The target is phage tail tube protein FII from unclassified Candidatus Kentron.

Target sequence: MADTTKTDKAPSVKYHLGVAFEIGGKEIALDPSTALNEIKYKGMECALPNRVPLGDVRNIFDSVLDDLGVDFTWGQIEEETKDIPIINKMTDLLGDAGLAIEEFRLKLPPSHKQGKDGNPVALSETEKGLTRFTVGMSMIWDTQGVEGEKEGKLFGNVYLKGLYFKVIK

Starting binder sequence: GIKFKLKLRLYIYSAKTDELLGKGEFEVVFDDDDDGDDNKVIDKIIKEIDKAKDEADKIAKKQ

Here is the predicted structure of the unmutated complex.
């Protein structure tokens, strides 16, 4: 055969990257938005697609912090707040709340750029970006389908609705 | 600082049939206190991906 249109070899395999975050005895799938062959040039971006309940604060707080490498416990919070009446009540109420991850985003910077010949070229220190991440968590009293059914009553008509906190880098 | 343990799974499929040919699994730990470690994390990810590609090529050649 003098002519063949099949001289190029197509890739024989395809790849898919799955990314998960392990915390509180759970494996939480993330949605990577960066294609495998683009990671060198774009870095890697991952985000939590939906909030994830982890369990009751009193039961899971210590395990969650331990997984994050933080040496701090719910019992220590209770001990440190026991003599401040309003704060002690808030801590007691939050201990019965549900702990959840509301937001997780991670962006690792690119490590390379495309050279003139198409080959990757490492970025200089002045060209490198910064890692960015966001972790948002909540402690709320999760009641199925009924707004305002469970609220943290402190005293009189004053209610604690929950706690939300976020770390951004 | 705060640490994140990420588990990565690389799935390898036949481009022709879409059959799963294999998978690899590895972990990386991100620590937000070590700015130099950011480059090590992405480099580790790239290295493990390249390692899995080499293993997939071996599987394809066993035919």
């Amino acid at each position: 055969m003098a002519d063949t249109t099949k001289t190029d070899k197509a890739p024989s395999v395809k790849y898919h990257l799955g990314v998960a975050f392990e915390i509180g005895g759970k494996e939480i799938a993330l949605d990577p938005s960066t294609a495998l062959n683009e990671i060198k040039y774009k870095g890697m971006e991952c985000a939590l697609p939906n909030r994830v309940p982890l369990g009751d604060v009193r039961n899971i707080f210590d395990s969650v912090l331990d997984d994050l490498g933080v040496d701090f416990t719910w019992g220590q919070i209770e001990e440190e707040t026991k003599d401040i009446p309003i704060i002690n009540k808030m801590t007691d109420l939050l201990g019965d709340a549900g702990l959840a991850i509301e937001e997780f985003r991670l962006k690792l910077p690119p490590s390379h750029k495309q050279g003139k010949d198409g080959n990757p070229v490492a970025l200089s220190e002045t060209e490198k970006g910064l890692t960015r991440f966001t972790v948002g968590m909540s402690m709320i009293w999760d009641t199925q389908g009924v707004e305002g059914e469970k609220e943290g009553k402190l005293f009189g008509n004053v209610y604690l609705k929950g706690l939300y906190f976020k770390v951004i880098k | 600082g705060i640490k994140f343990k990420l588990k990565l799974r690389l799935y390898i499929y036949s481009a022709k049939t879409d059959e799963l040919l294999g998978k690899g699994e590895f972990e990386v730990v991100f620590d937000d206190d070590d700015d130099g470690d950011d480059n090590k994390v992405i480099d580790k990810i790239i290295k493990e991906i390249d390692k899995a590609k080499d293993e997939a090529d071996k599987i394809a050649k066993k035919q």

The structures described here are computed models, and whether a substitution raises, lowers or preserves binding is likewise a computed judgement, not a measurement.

Trial 1 combines I2P/Y11W, and the pair is predicted to be harmful. Binder I2, in the loop before the first strand, packs against the target's L68; P2 has only slight contact with G69. W11 keeps the backbone pairing and packing that Y11 has with the target's H16. Nearby, K3 loses its backbone hydrogen bond with L68, and K7 its salt bridge with E22. The smaller hydrophobic surface of proline may contribute, but the pair does not separate the two effects.

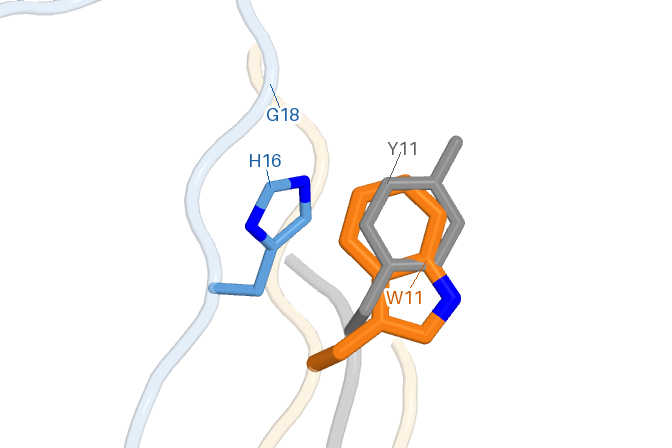
Close-up of Y11W near the target's H16 and G18, with the old side chain in gray, the new one in orange and target residues in blue. The close-ups each come from a single predicted structure, whose polar contacts are dashed; some don't hold up in repeat predictions, and the text doesn't count them.

Trial 2 introduces K7L/S14P, and computed binding goes down sharply. In the starting design, K7 lies mid-strand, where its backbone pairs with the target's A20 and its side chain forms salt bridges with E22 and E27. S14, near the strand's end, only grazes S12 and K14. The model no longer places the binder reliably, so the new contacts cannot be read. Leucine has no charge to offer the two glutamates, a likely part of the problem, although S14P may share the blame.

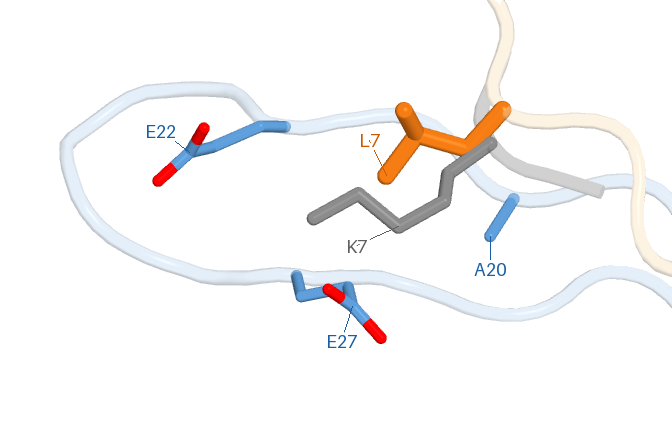
Close-up of K7L with the target's A20, E22 and E27.

Trial 3 tests L8V/Y11W, and the modelled interaction gets weaker. L8, on the first strand, packs on the target's L17 and V19, while the shorter V8 makes only light contact with L17 and G18. W11 again preserves the contacts with H16. K5 loses its backbone bond with E22, though D43 gains a hydrogen bond to S111. Reduced hydrophobic contact at position 8 is a plausible cause, but not an isolated one.

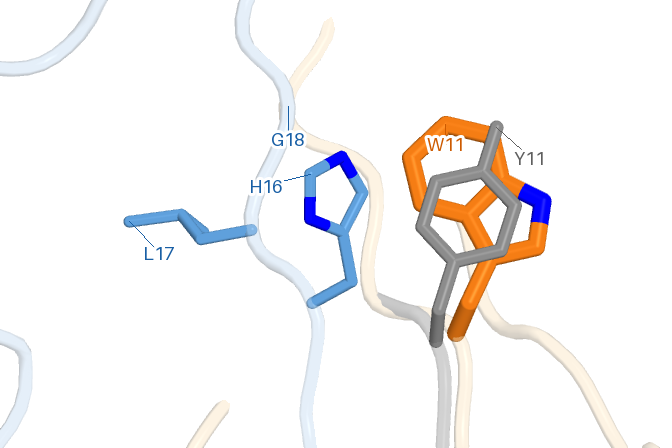
Close-up of Y11W with the target's H16, L17 and G18.

Trial 4 joins F4R/F30L/D38N, a set expected to reduce affinity severely. F4, on the first strand, sits among the target's F21, L68, F104, F133 and V135. F30, on the second strand, packs on T131 and F133, and D38, at the start of the helix, hydrogen-bonds to T131. With all three replaced, the prediction offers no dependable arrangement. A charged arginine in F4's greasy surroundings is a reasonable suspect, but the individual contributions remain unknown.

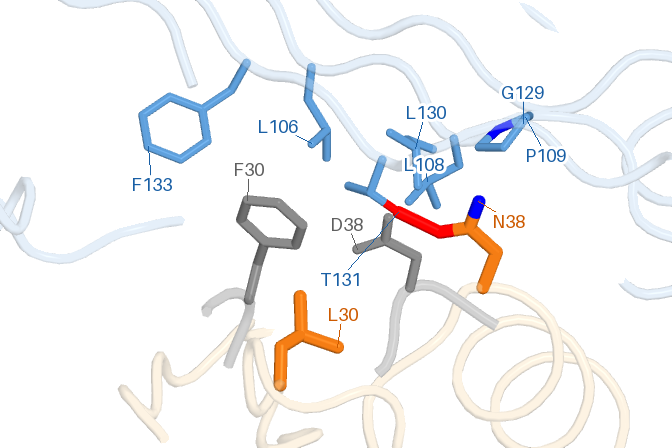
Close-up of F30L and D38N with the target's L106, L108, P109, G129, L130, T131 and F133.

Trial 5 makes Y13W/A15K/E27Y, and the combination is predicted to be harmful. Contacts actually increase. W13 keeps its backbone pairing with the target's K14 and adds packing on K14 and H16. K15, in the loop after the strand, keeps A15's contacts with S12 and V13, reaches the backbone of P11 and packs on K14. On the second strand, binder E27 lies near the target's like-charged E22, whereas Y27 hydrogen-bonds to it. These gains do not explain the loss; setting K15 beside the positively charged K14 is one possible cost.

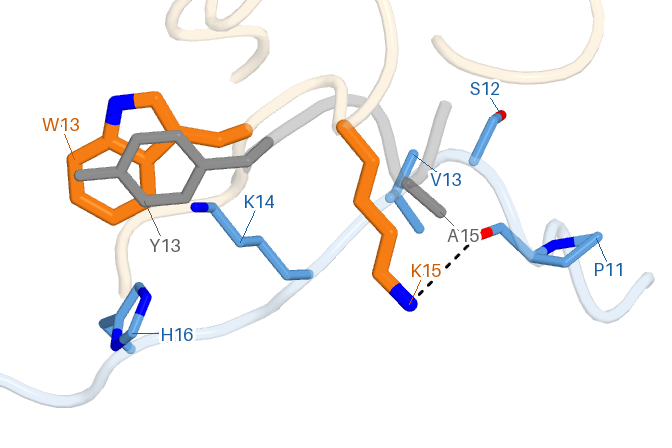
Close-up of Y13W and A15K with the target's P11, S12, V13, K14 and H16.

Trial 6 pairs I42M/A60L, and computed binding goes up. I42, on the helix, packs on the target's I39 and L108; M42 keeps both and adds G43. Near the helix's far end, A60 scarcely meets S12, while L60 packs on V13. Both new side chains are longer and still hydrophobic, which probably helps them cover more of the target, though their separate shares are unknown. Both substitutions are carried forward in the new current lead.

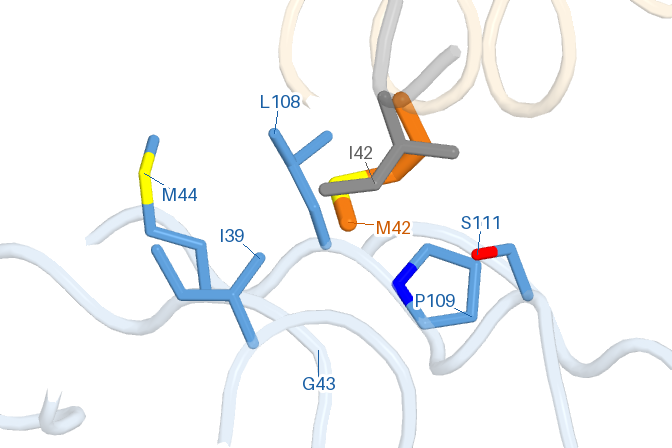
Close-up of I42M with the target's I39, G43, M44, L108, P109 and S111.

Trial 7 applies K3P/K5E/F30K, and the modelled interaction gets weaker. On the first strand, K3 and K5 make backbone hydrogen bonds with the target's L68 and E22, and neither bond survives. P3 instead packs on L68, G69 and F133, while E5 touches A20 and F21 only lightly. K30 has no steady contact in place of F30's packing on T131 and F133, and F4 loses contact with L68 and V135. Replacing an aromatic ring with a charged chain beside F133 is a likely cost, but three changes are mixed here.

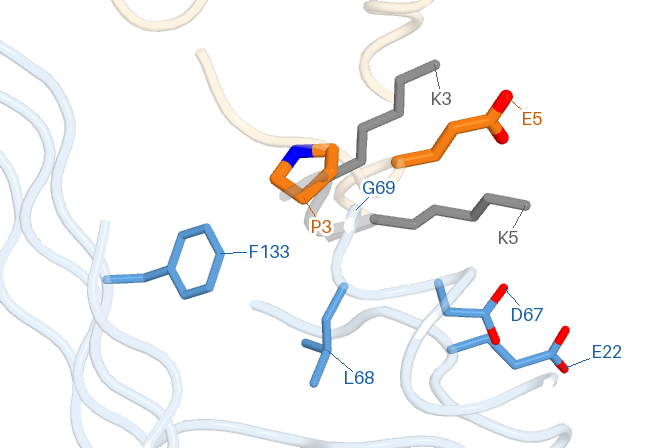
Close-up of K3P and K5E with the target's E22, D67, L68, G69 and F133.

Trial 8 brings in I45W/K53Y, which is expected to reduce affinity. Midway along the helix, I45 packs on the target's M44; W45 leaves it for L106 and L108. Further along, K53 packs on Y15, and Y53 adds L36. Over on the first strand, however, F4 loses F21, K5 its backbone bond with E22, and K7 its packing on E22. Tryptophan's bulk may disturb the fit, although K53Y cannot be excluded.

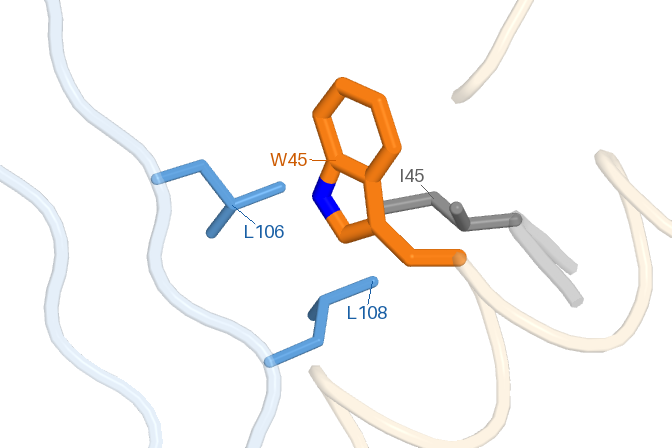
Close-up of I45W with the target's L106 and L108, the old binder laid onto the new pose.

Trial 9 tries F4W/S14E/I45V, and computed binding falls steeply. F4 still fills the cluster of F21, L68, F104, F133 and V135 in the current lead, S14 lies loosely by S12 and K14, and I45 packs on M44. No trustworthy placement emerges for the changed binder. Tryptophan is aromatic too but larger than phenylalanine, so crowding at position 4 is possible; the trial cannot assign the loss to it alone.

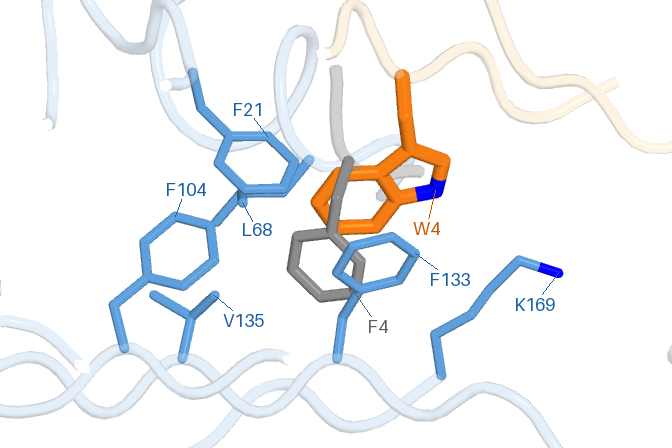
Close-up of F4W with the target's F21, L68, F104, F133, V135 and K169.

Trial 10 tests L6D/M42L, and the two together are predicted to be strongly harmful. L6, on the first strand, packs on the target's F21, and M42 on I39, G43 and L108. The model loses confidence in how the binder docks, leaving no new contacts to compare. Aspartate puts a negative charge where leucine met an aromatic ring, a probable contributor, but M42L changes at the same time.

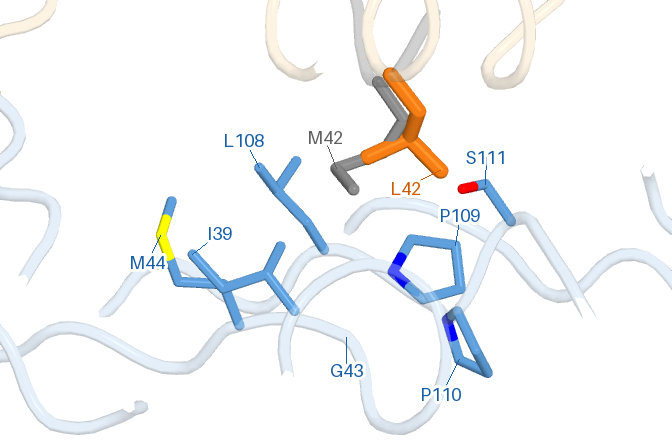
Close-up of M42L with the target's I39, G43, M44, L108, P109, P110 and S111.

Trial 11 makes A15S/L21I/L60M, and the set is predicted to be harmless, with binding about unchanged. S15 keeps its backbone pairing with the target's S12, adds a side-chain hydrogen bond to S12's backbone, and exchanges packing on V13 for K14. Position 21, on the second strand, remains at the edge of V13, and M60 packs on V13 as L60 does. These are modest changes in size or polarity, consistent with the neutral result. The current lead is unchanged.

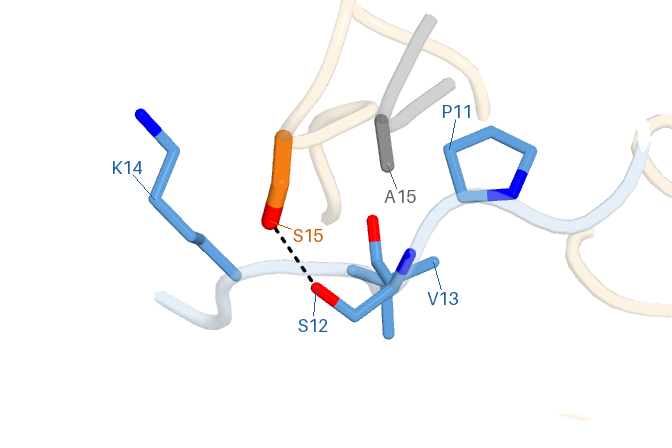
Close-up of A15S with the target's P11, S12, V13 and K14.

Trial 12 combines F30Y/D38N/I46V, and the modelled interaction gets much stronger. Y30 retains F30's packing on the target's T131 and F133. N38 keeps the hydrogen bond to T131 but gives up packing on P109 and T131, and V46, on the helix, still packs on K40. D32 gains a salt bridge with K169 and L8 packs on M44, while I12 and K53 leave Y15 and L60 leaves V13. This mixed exchange does not explain so large a gain. D38N also appears in trial 4's failed set, so its effect may depend on its partners. All three substitutions join I42M/A60L in the current lead.

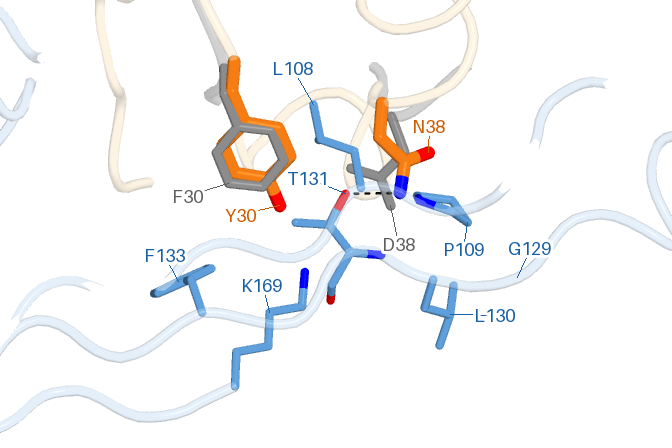
Close-up of F30Y and D38N with the target's L108, P109, G129, L130, T131, F133 and K169.

Trial 13 applies K7R/I49L, and computed binding goes down. R7 keeps its backbone pairing with the target's A20 and its salt bridge with E22, but loses both packing and salt bridge at E27. On the helix, I49 packs on L36 and I39; L49 keeps only L36. Several contacts elsewhere return, including I12 with Y15 and L60 with V13. Losing one charge partner is a plausible reason, with I49L a possible second.

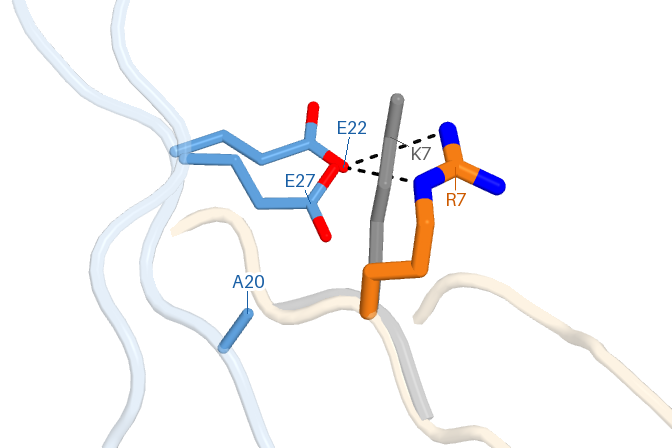
Close-up of K7R with the target's A20, E22 and E27.

Trial 14 tests I2P/K7R, and this pair too is expected to reduce affinity. In the current lead I2 packs on the target's F133 and V167, whereas P2 retains only F133. R7 again holds A20 and the salt bridge with E22 but not the one with E27. I12 and K53 regain Y15, which evidently does not compensate. The result fits a cost from the missing charge pair, from the smaller proline, or from both.

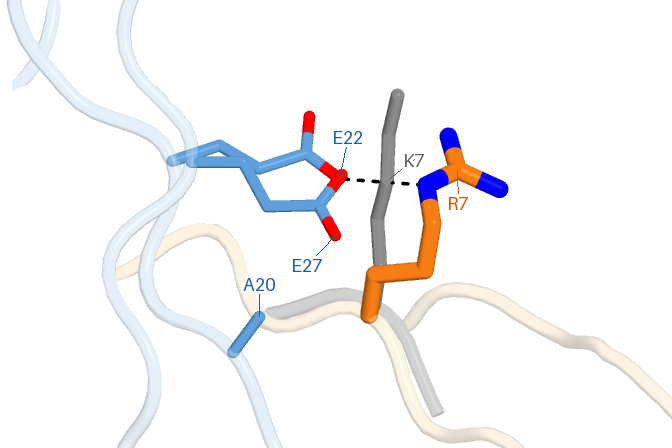
Close-up of K7R, paired here with I2P, showing the target's A20, E22 and E27.

Trial 15 pairs L8V/D35A, and computed binding stays about the same. L8 packs on the target's V19 and M44, while V8 only skims L17 and G18. D35, in the loop before the helix, has no steady contact in the current lead, and neither does A35. V41 gains packing on L108, which may offset the smaller valine. L8V therefore need not be costly in this context, despite its place in trial 3's weaker pair.

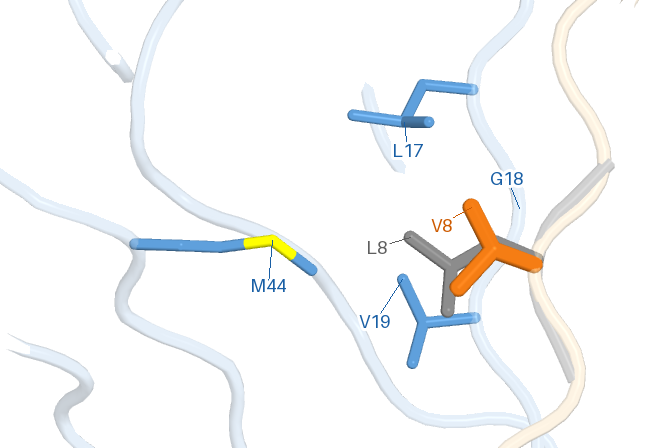
Close-up of L8V with the target's L17, G18, V19 and M44.

Trial 16 makes G1S/K3R/K7R, and the set is predicted to be harmless. S1 stays loosely placed by L68 and G69. R3 keeps K3's backbone bond with the target's L68 and adds a side-chain hydrogen bond to the backbone of D66. R7 retains salt bridges with both E22 and E27, unlike in trials 13 and 14. Arginine carries the same positive charge as lysine, so keeping both partners may explain why it is tolerated here.

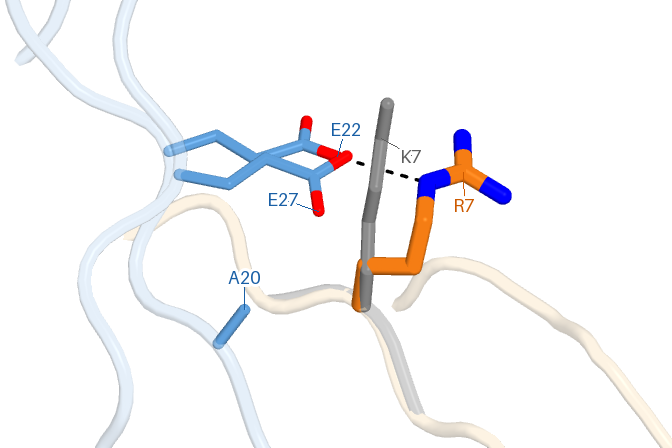
Close-up of K7R, made together with G1S and K3R, showing the target's A20, E22 and E27.

The best design overall is the one set in trial 12, carrying F30Y/D38N/I42M/I46V/A60L. Its binding is predicted to be far stronger than that of the starting design, with a confidently modelled interface.

Final binder sequence: GIKFKLKLRLYIYSAKTDELLGKGEFEVVYDDDDDGDNNKVMDKIVKEIDKAKDEADKILKKQ

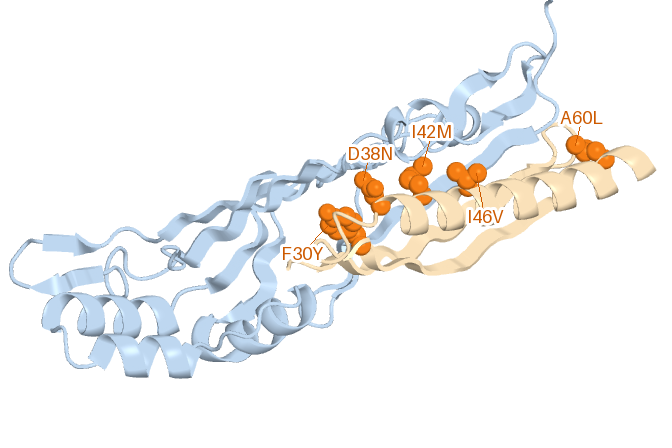
The whole final complex, with the target in pale blue, the binder in pale orange and the side chains that differ from the start as orange spheres.

For this target, the predictions favor a first strand that keeps its backbone pairing from L68 through E22, A20, G18, H16 and K14 to S12. Along it, position 4 favors phenylalanine and position 6 a hydrophobic side chain; arginine or tryptophan at 4 and aspartate at 6 appear only in sets that fail badly. Position 7 needs a positive charge that reaches both E22 and E27: lysine does so, and arginine is tolerated when it keeps both. Isoleucine is favored over proline at position 2, and a small residue, alanine or serine, suits position 15. Tyrosine is the safer choice at 11, since both sets with tryptophan weaken.

Beyond that strand, position 30 favors an aromatic ring against T131 and F133, and position 38 can use asparagine to hydrogen-bond with T131. The helix needs hydrophobic side chains at 42, 45 and 49 to cover I39, M44, L108 and L36, with methionine favored at 42 and leucine or methionine at 60. Acidic residues at 18, 32 and 50 pair with the target's K14, K169 and K40, though none of these was varied. The main things to avoid are charges against F21 or F133, loss of K7's positive charge, and proline at the start of the strand. Most of these lessons come from substitutions made together, so they are leanings rather than rules.